# Mutating a minibinder against stage V sporulation protein G

An isoleucine in a loop of bacterial stage V sporulation protein G, the target, lies among the leucines and phenylalanines of a 70-residue, three-helix minibinder. Every statement about binding here, like every structure, comes from computation rather than experiment.

Target sequence: MKISEVRVKLVSNKDIRLKAFCSITIDNEFVVREIKVIEGTSGFFVAMPSRKMTDHCGKCGGKNHLRAKFCNNCGAKLKENRARKDIKGKMKLHADIAHPINGECRQRIQEKVTAAFNEEMDKSNQSGNKPVEIEKPNDDVPEVIT

Starting binder: GLSLADYFSERQLEFFLAMFWTEEQYKNGKLSEKEARRILKRIYDAKSDDLPSWMREFYEFFLKELFAAQ

This is the structural model for those sequences.
Amino acid sequence: MKISEVRVKLVSNKDIRLKAFCSITIDNEFVVREIKVIEGTSGFFVAMPSRKMTDHCGKCGGKNHLRAKFCNNCGAKLKENRARKDIKGKMKLHADIAHPINGECRQRIQEKVTAAFNEEMDKSNQSGNKPVEIEKPNDDVPEVIT
Amino acid sequence: GLSLADYFSERQLEFFLAMFWTEEQYKNGKLSEKEARRILKRIYDAKSDDLPSWMREFYEFFLKELFAAQ
């Protein structure tokens, strides 16, 4: 697979090291959105998109996060430990929207996104202090799970 | 700046802030490597079930970077 385009939206914040939201286009045919660039000690980490898992209330059918103790719709008490566990015994509270399935793919995404991010940073630095830009995720996010 | 609440839960933000505080203390000589590793492990163990996979991967990347520079 070939990464045919990377789009970078630089962000600025004072509290954490979130540096950008990105999208990658694969083979000019498929896009993965909501990739994040997080600054580490000296390098950058490329984070794949994920979402919080939910289930349905047994009384009203309303959707709730797996740690909720009471249904957000009807107030019914929900069972504890409703999350499935992974092979290490840890609760599975999040699901990947997309992820690479091998190290070569992971490295290719990391290299391409980091290169595009560095180019965008260089452009922003040459134009002075980068503006504070707050960008909401694309409206193509999945519909509400209710 | 940003409304971080639109992108991160309070527990996720606490995780990031605690990690970055520990890094600062270590780099400023207020913590030894052994002390910093112990604190970071405690932070991770307290939060790991609430973290998406990318944040757990970030934690490993962070440890590797922070302590590989000695």

That isoleucine is target Ile16. Elsewhere, the binder's third helix crosses target strand residues Ile38 and Phe45 and reaches the target's Gly40–Gly43 loop. Each round mutates the parent sequence, the best binder so far, and mutations are carried forward only when predicted binding improves.

## Round 1: L17H, F20W, K27D and F61M

In helix 1, binder Leu17 touches target Asp15, Phe20 covers target Ile16 and Arg17, and Lys27 grazes target Thr41. In helix 3, Phe61 rests on target Gly43, Phe44 and Phe45. The mutant should bind far less avidly than the parent sequence. No reliable complex emerges, so the loss cannot be traced to any one mutation.

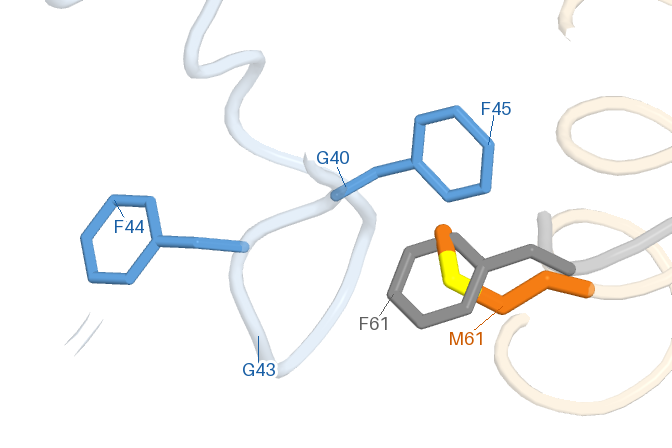
F61M beside target Gly43, Phe44 and Phe45, with the old side chain gray, the new one orange and target residues blue. The close-ups each come from a single predicted structure, whose polar contacts are dashed; the description keeps to bonds found in a majority of the models.

## Round 2: P52D and L66F

Binder Pro52, just before helix 3, touches target His94, while Leu66 brushes target Thr41. Carrying both mutations, the binder is impaired in predicted binding. Asp52 keeps the contact and hydrogen-bonds to target Ser50, and Phe66 stays peripheral. Losing proline's rigidity may outweigh the new bond.

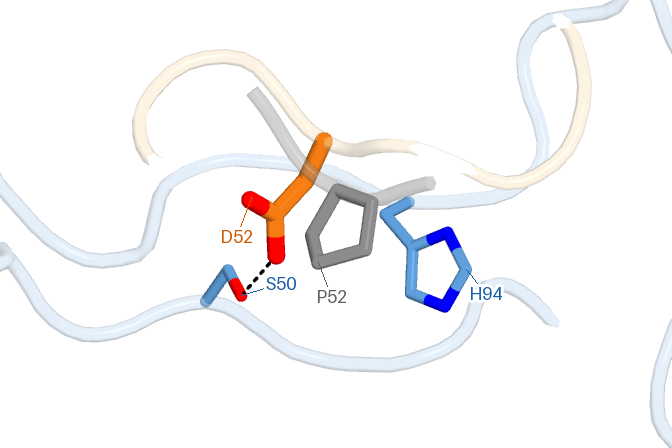
P52D with target Ser50 and His94.

## Round 3: F20Q and D49M

Binder Phe20 lies against target Ile16 and Arg17, and Asp49 in helix 2 against target Met91. Bearing these mutations, the binder is expected to bind less strongly. Met49 keeps its partner, while Gln20 touches target Asp15 and hydrogen-bonds to the target Ile16 backbone. Binder Phe8 and Leu13 lose that isoleucine, suggesting a loosened hydrophobic cluster.

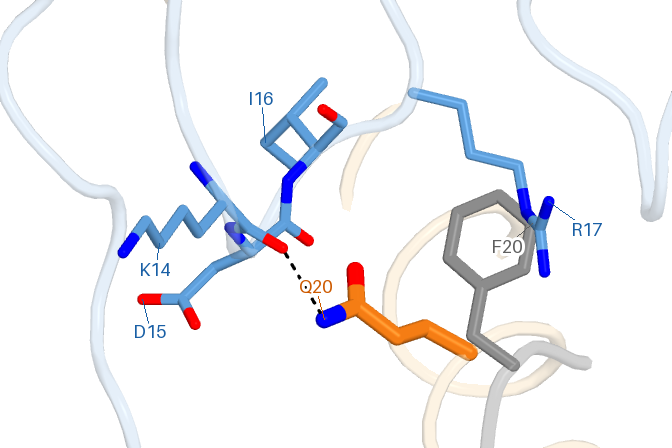
F20Q with target Asp15, Ile16 and Arg17.

## Round 4: G1F, Y7E, E23Q and E57Y

Binder Gly1 has no lasting partner, Tyr7 touches target Phe21 and Pro137, and Glu57 touches target Phe45. Binder Glu23 forms a salt bridge with target Arg17 and a hydrogen bond with target Thr41. Should the binder carry all four mutations, its predicted affinity will fall sharply. Its placement becomes uncertain. Putting charge against nonpolar residues and removing a salt bridge are both plausible costs.

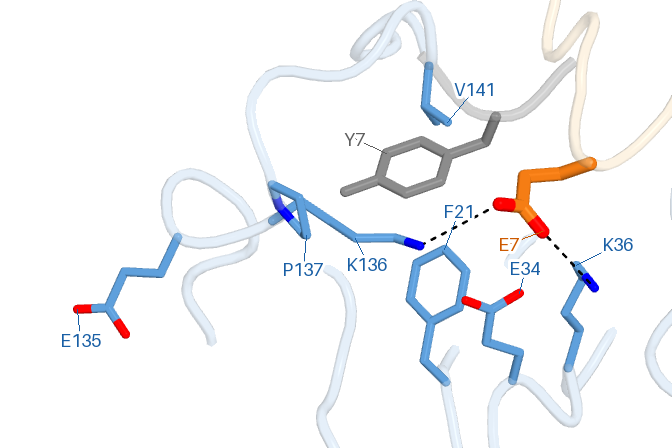
Y7E with target Phe21, Lys36 and Pro137.

## Round 5: F8Y and E65L

Binder Phe8, in the opening loop, contacts target Ile16, Leu18 and Lys36. Glu65 in helix 3 hydrogen-bonds to the backbone of target Thr41, Ser42 and Gly43. The pair appears severely detrimental to modelled binding. No dependable structure results, but leucine's side chain cannot accept those hydrogen bonds, a likely handicap.

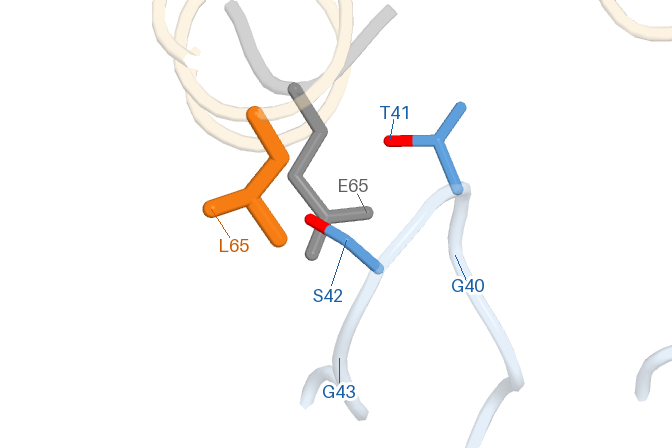
E65L with the target's Gly40–Gly43 loop.

## Round 6: L2F and N28A

Binder Leu2 touches target Ile134, while Asn28 in helix 1 has no regular contact. Predicted affinity after these mutations stands about level with that of the parent sequence. Phe2 adds target Lys9 and Val132 and a backbone hydrogen bond to target Glu135, to no evident benefit. Neither mutation is kept.

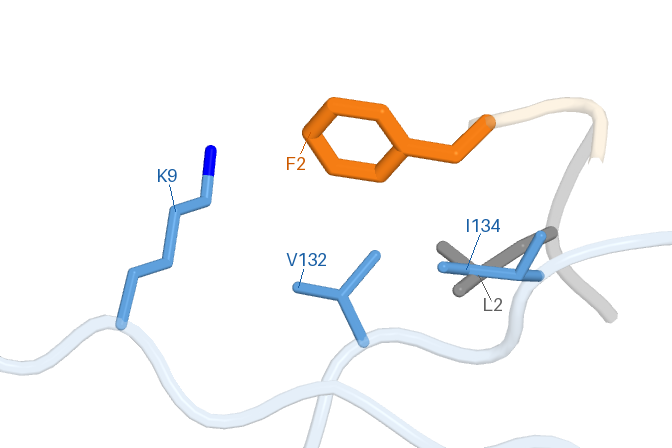
L2F with target Lys9, Val132 and Ile134, the old binder superimposed on the new pose.

## Round 7: A46K and K47Y

Neither Ala46 nor Lys47, in binder helix 2, consistently reaches the target. The binder with both mutations should bind more avidly than the parent sequence. Lys46 rests on target Val144, Tyr47 skims target Pro142 and Val144, and binder Pro52 gains target Ser50. Packing against the target's tail may explain the gain. Both mutations enter the parent sequence.

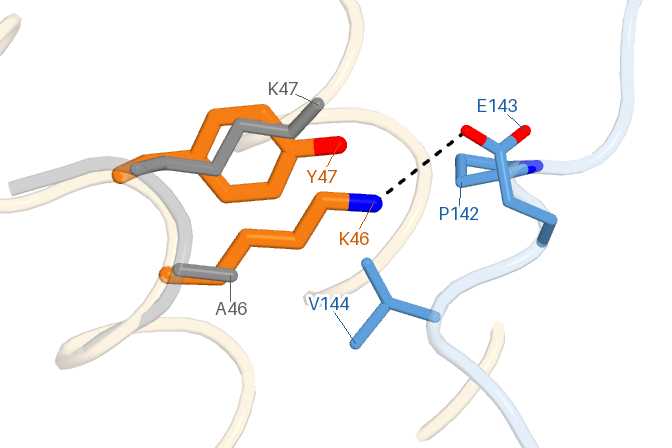
A46K and K47Y with target Pro142, Glu143 and Val144.

## Round 8: L13W and E57L

Binder Leu13 in helix 1 touches target Ile16. Glu57 lies on target Phe45 and here pairs with target Arg106. Carrying these mutations, the binder is greatly impaired in predicted binding. Both replacements keep the packing and Trp13 adds target Pro137, but the salt bridge disappears. Binder Phe8 and Phe16 lose target Ile16, perhaps crowded out by tryptophan.

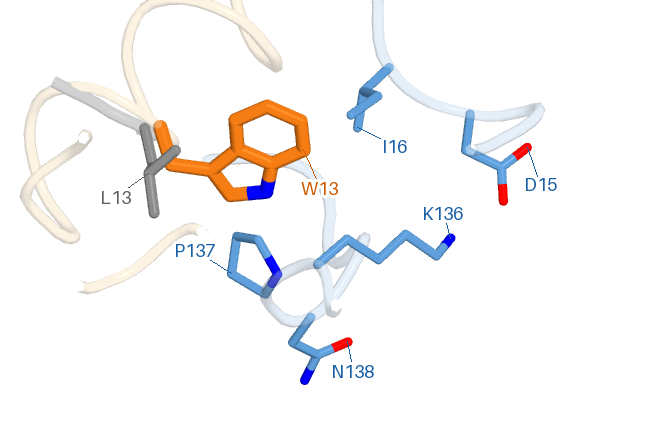
L13W with target Ile16 and Pro137.

## Round 9: E23Y and Y47L

Binder Glu23 bonds to target Arg17 and Thr41, while Tyr47 grazes the target's tail. With these mutations, the binder is predicted to bind less strongly. Tyr23 merely leans on its partners, and Leu47 remains marginal. Binder Glu24 takes over the salt bridge, but Lys27 also approaches target Arg17, possibly adding repulsion.

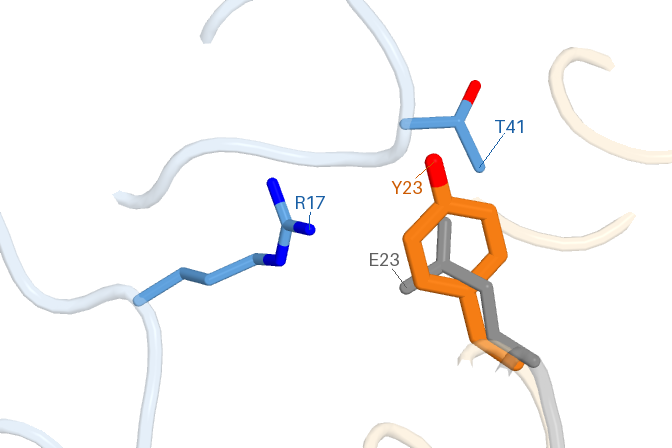
E23Y with target Arg17 and Thr41.

## Round 10: D49E and F58Y

Binder Asp49 touches target Met91, and Phe58 in helix 3 sits on target Ile38 and Phe45. Should the binder carry both mutations, its computed affinity will rise. The old packing survives. The longer Glu49 adds target Lys90 and hydrogen-bonds to the target Met91 backbone, while Tyr58 bonds to the target Glu39 backbone. Either bond could contribute, and both mutations are kept.

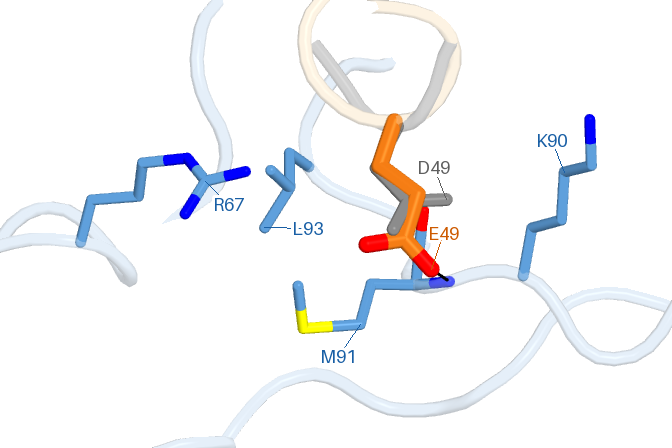
D49E with target Lys90 and Met91.

## Round 11: F16I and E65Q

Binder Phe16 touches target Ile16, and Glu65 holds the target's Thr41–Gly43 backbone. These mutations appear detrimental to predicted binding. The new isoleucine keeps its contact, but Gln65 loses the bond to target Gly43, and binder Phe61 slips off target Gly43 and Phe44. A carboxylate probably suits this loop's backbone NH groups better than a neutral amide does.

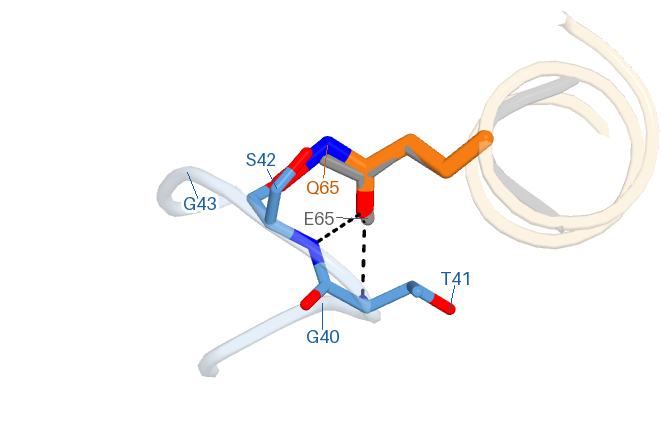
E65Q with target Thr41, Ser42 and Gly43.

## Round 12: L4P and L17R

Binder Leu4 contacts target Asn13, Ile16 and Ile134–Lys136, including a backbone hydrogen bond to target Glu135. Binder Leu17 touches target Asp15. Expected affinity after the mutations stands roughly level with that of the parent sequence. Pro4 retains only target Asn13, while Arg17 forms a salt bridge with target Asp15. Gain and loss may cancel, and the parent sequence stays.

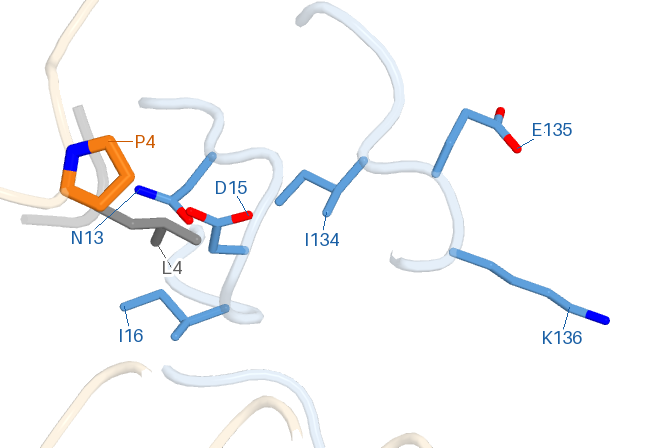
L4P with target Asn13, Ile16 and Glu135.

## Round 13: S3N and A18G

Binder Ser3 lightly brushes target Ile134, Glu135 and Pro137, and Ala18 has no stable partner. The mutant should bind about as avidly as the parent sequence. Both replacements remain at the margins, which probably explains their small effect. Neither is adopted.

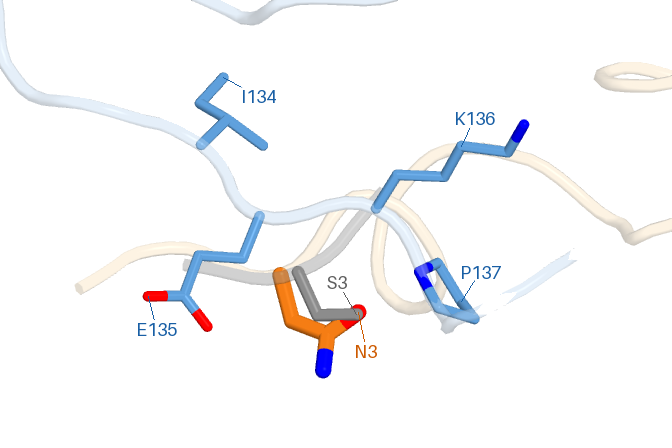
S3N with target Ile134, Glu135 and Pro137.

## Round 14: F8L, L13E, E57W and E65L

Binder Phe8 and Leu13 meet target Ile16, Glu57 meets target Phe45, and Glu65 holds the target's Thr41–Gly43 backbone. Carrying all four mutations, the binder is severely impaired in modelled binding. It cannot be placed reliably. Charge beside the isoleucine and lost loop hydrogen bonds are possible causes.

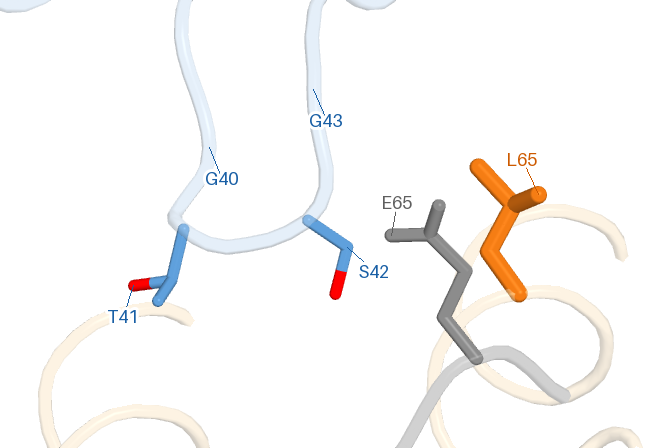
E65L with target Gly40, Thr41, Ser42 and Gly43.

## Round 15: L4P and D50E

Binder Leu4 spans target Asn13, Ile16 and Ile134–Lys136, while Asp50 in helix 2 pairs with target Arg67. Bearing these mutations, the binder is predicted to bind with essentially unchanged strength. Pro4 touches target Asp15 and Ile16, and Glu50 preserves the salt bridge, suggesting that either acid serves. The parent sequence is retained.

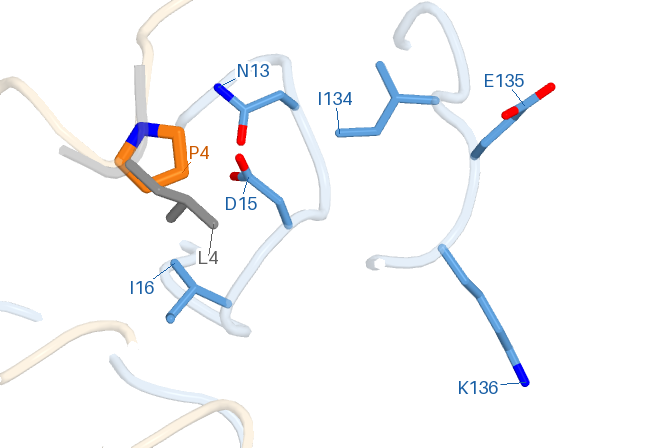
L4P with target Asp15, Ile16 and Ile134.

## Round 16: L2F, L4P, F20Y and S48E

Binder Leu2 and Leu4 both touch target Ile134 and bond to the target Glu135 backbone. Phe20 covers target Ile16 and Arg17, and Ser48 hydrogen-bonds to target Lys90. Should the binder carry these mutations, its predicted affinity will rise.

Phe2 now settles on target Asn13, Leu18 and Phe21, and Pro4 on target Asn13 and Ile16. Tyr20 keeps its partners, while Glu48 only grazes target Lys90. L2F and L4P bring no gain in their separate rounds, so they may cooperate to reposition the opening loop, although the other two mutations could contribute. All four are carried forward.

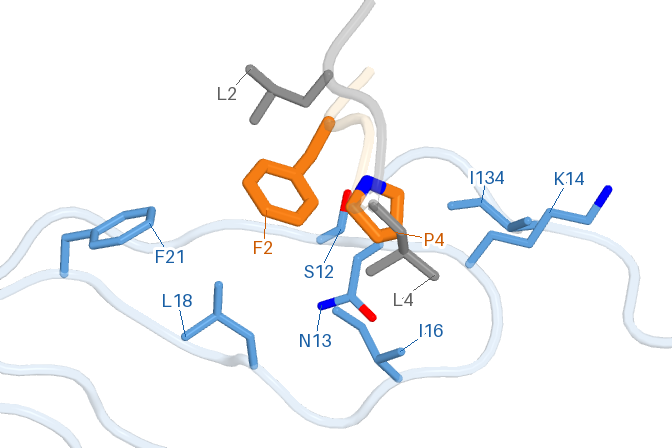
L2F and L4P with target Asn13, Ile16, Leu18 and Phe21.

## Round 17: E49D and Y58F

Binder Glu49 and Tyr58 hydrogen-bond to the backbone of target Met91 and Glu39, respectively. Restoring the starting residues appears detrimental to computed binding. Both bonds vanish while most packing remains, which supports their value as a pair without separating them.

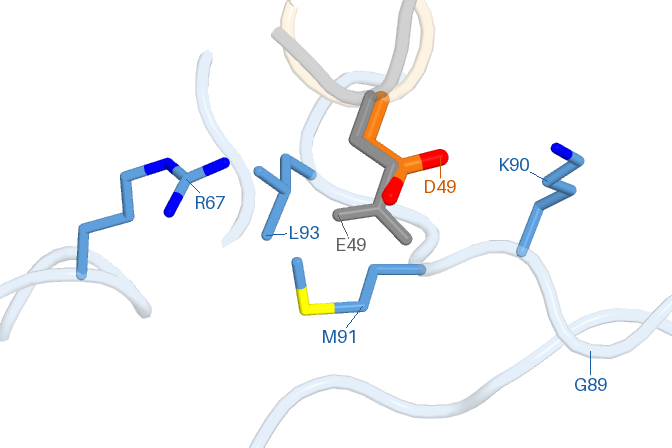
E49D with target Lys90 and Met91.

## Round 18: E23L and F61N

Binder Glu23 bonds to target Arg17 and Thr41, and Phe61 covers target Gly43–Phe45. Predicted affinity after these mutations stands below that of the parent sequence. Leu23 touches only target Thr41, Asn61 only target Phe45, and binder Glu65 loses its bond to target Gly43. The missing charge and ring probably both matter.

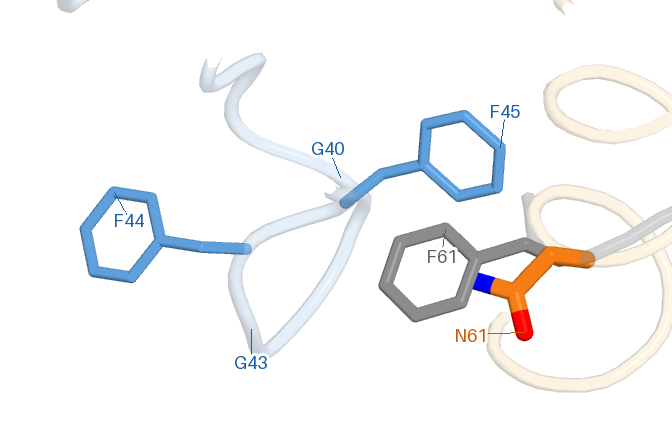
F61N with target Gly43, Phe44 and Phe45.

## Round 19: F2H and E57I

Binder Phe2 rests on target Asn13, Leu18 and Phe21, and Glu57 on target Phe45. The mutant should bind less avidly than the parent sequence. His2 finds no lasting contact, perhaps being too polar for this patch. Ile57 keeps its partner, but binder Phe61 loses target Gly43 and Phe44, so either mutation may be responsible.

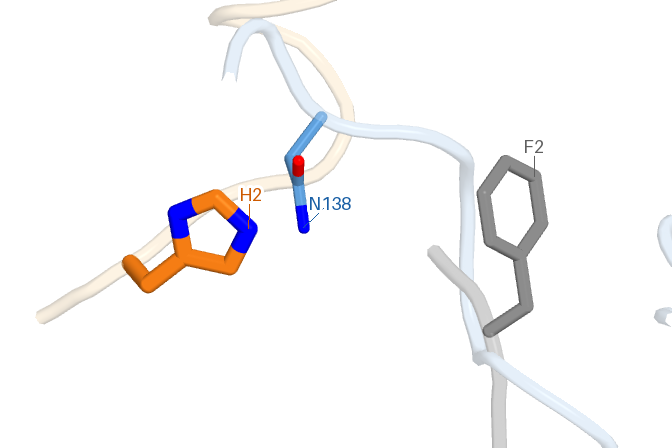
F2H with target Asn138, the old binder superimposed on the new pose.

## The resulting design

The best design is that of round 16, with predicted binding far better than at the start. It carries L2F, L4P, F20Y, A46K, K47Y, S48E, D49E and F58Y.

Final binder: GFSPADYFSERQLEFFLAMYWTEEQYKNGKLSEKEARRILKRIYDKYEEDLPSWMREYYEFFLKELFAAQ

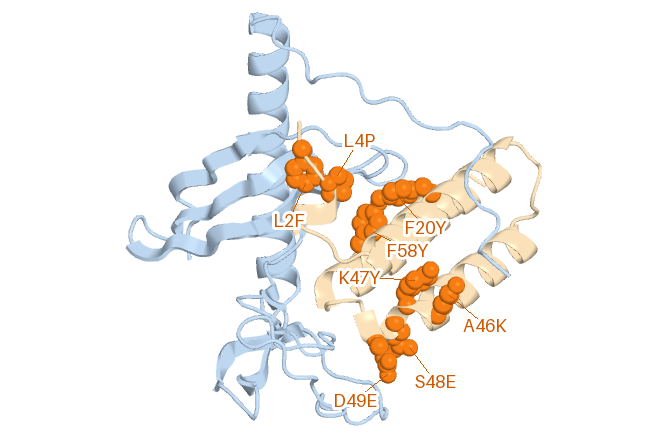
The final complex, with the target pale blue, the binder pale orange and side chains that differ from the start as orange spheres.

## What this target wants

The predictions favor a hydrophobic collar around target Ile16, supplied by binder Pro4, Phe8, Leu13 and Tyr20, with binder Phe2 extending it to target Leu18 and Phe21. They also favor aromatic residues at binder positions 54, 58 and 61, over the target strands bearing Ile38 and Phe45.

Polar anchors surround this packing. The preferred binder has Glu65 against the target's Thr41–Gly43 backbone, Glu23 against target Arg17, and either acid at position 50 against target Arg67. Binder Glu49 and Tyr58 together add hydrogen bonds to the target backbone without giving up packing.

The predictions argue against removing the charge at binder positions 23, 57 or 65, putting tryptophan or glutamate at 13, or replacing the rings at 2, 20 or 61 with smaller polar groups. Each caution rests on mutations made in combination, so the share of any single position remains an inference.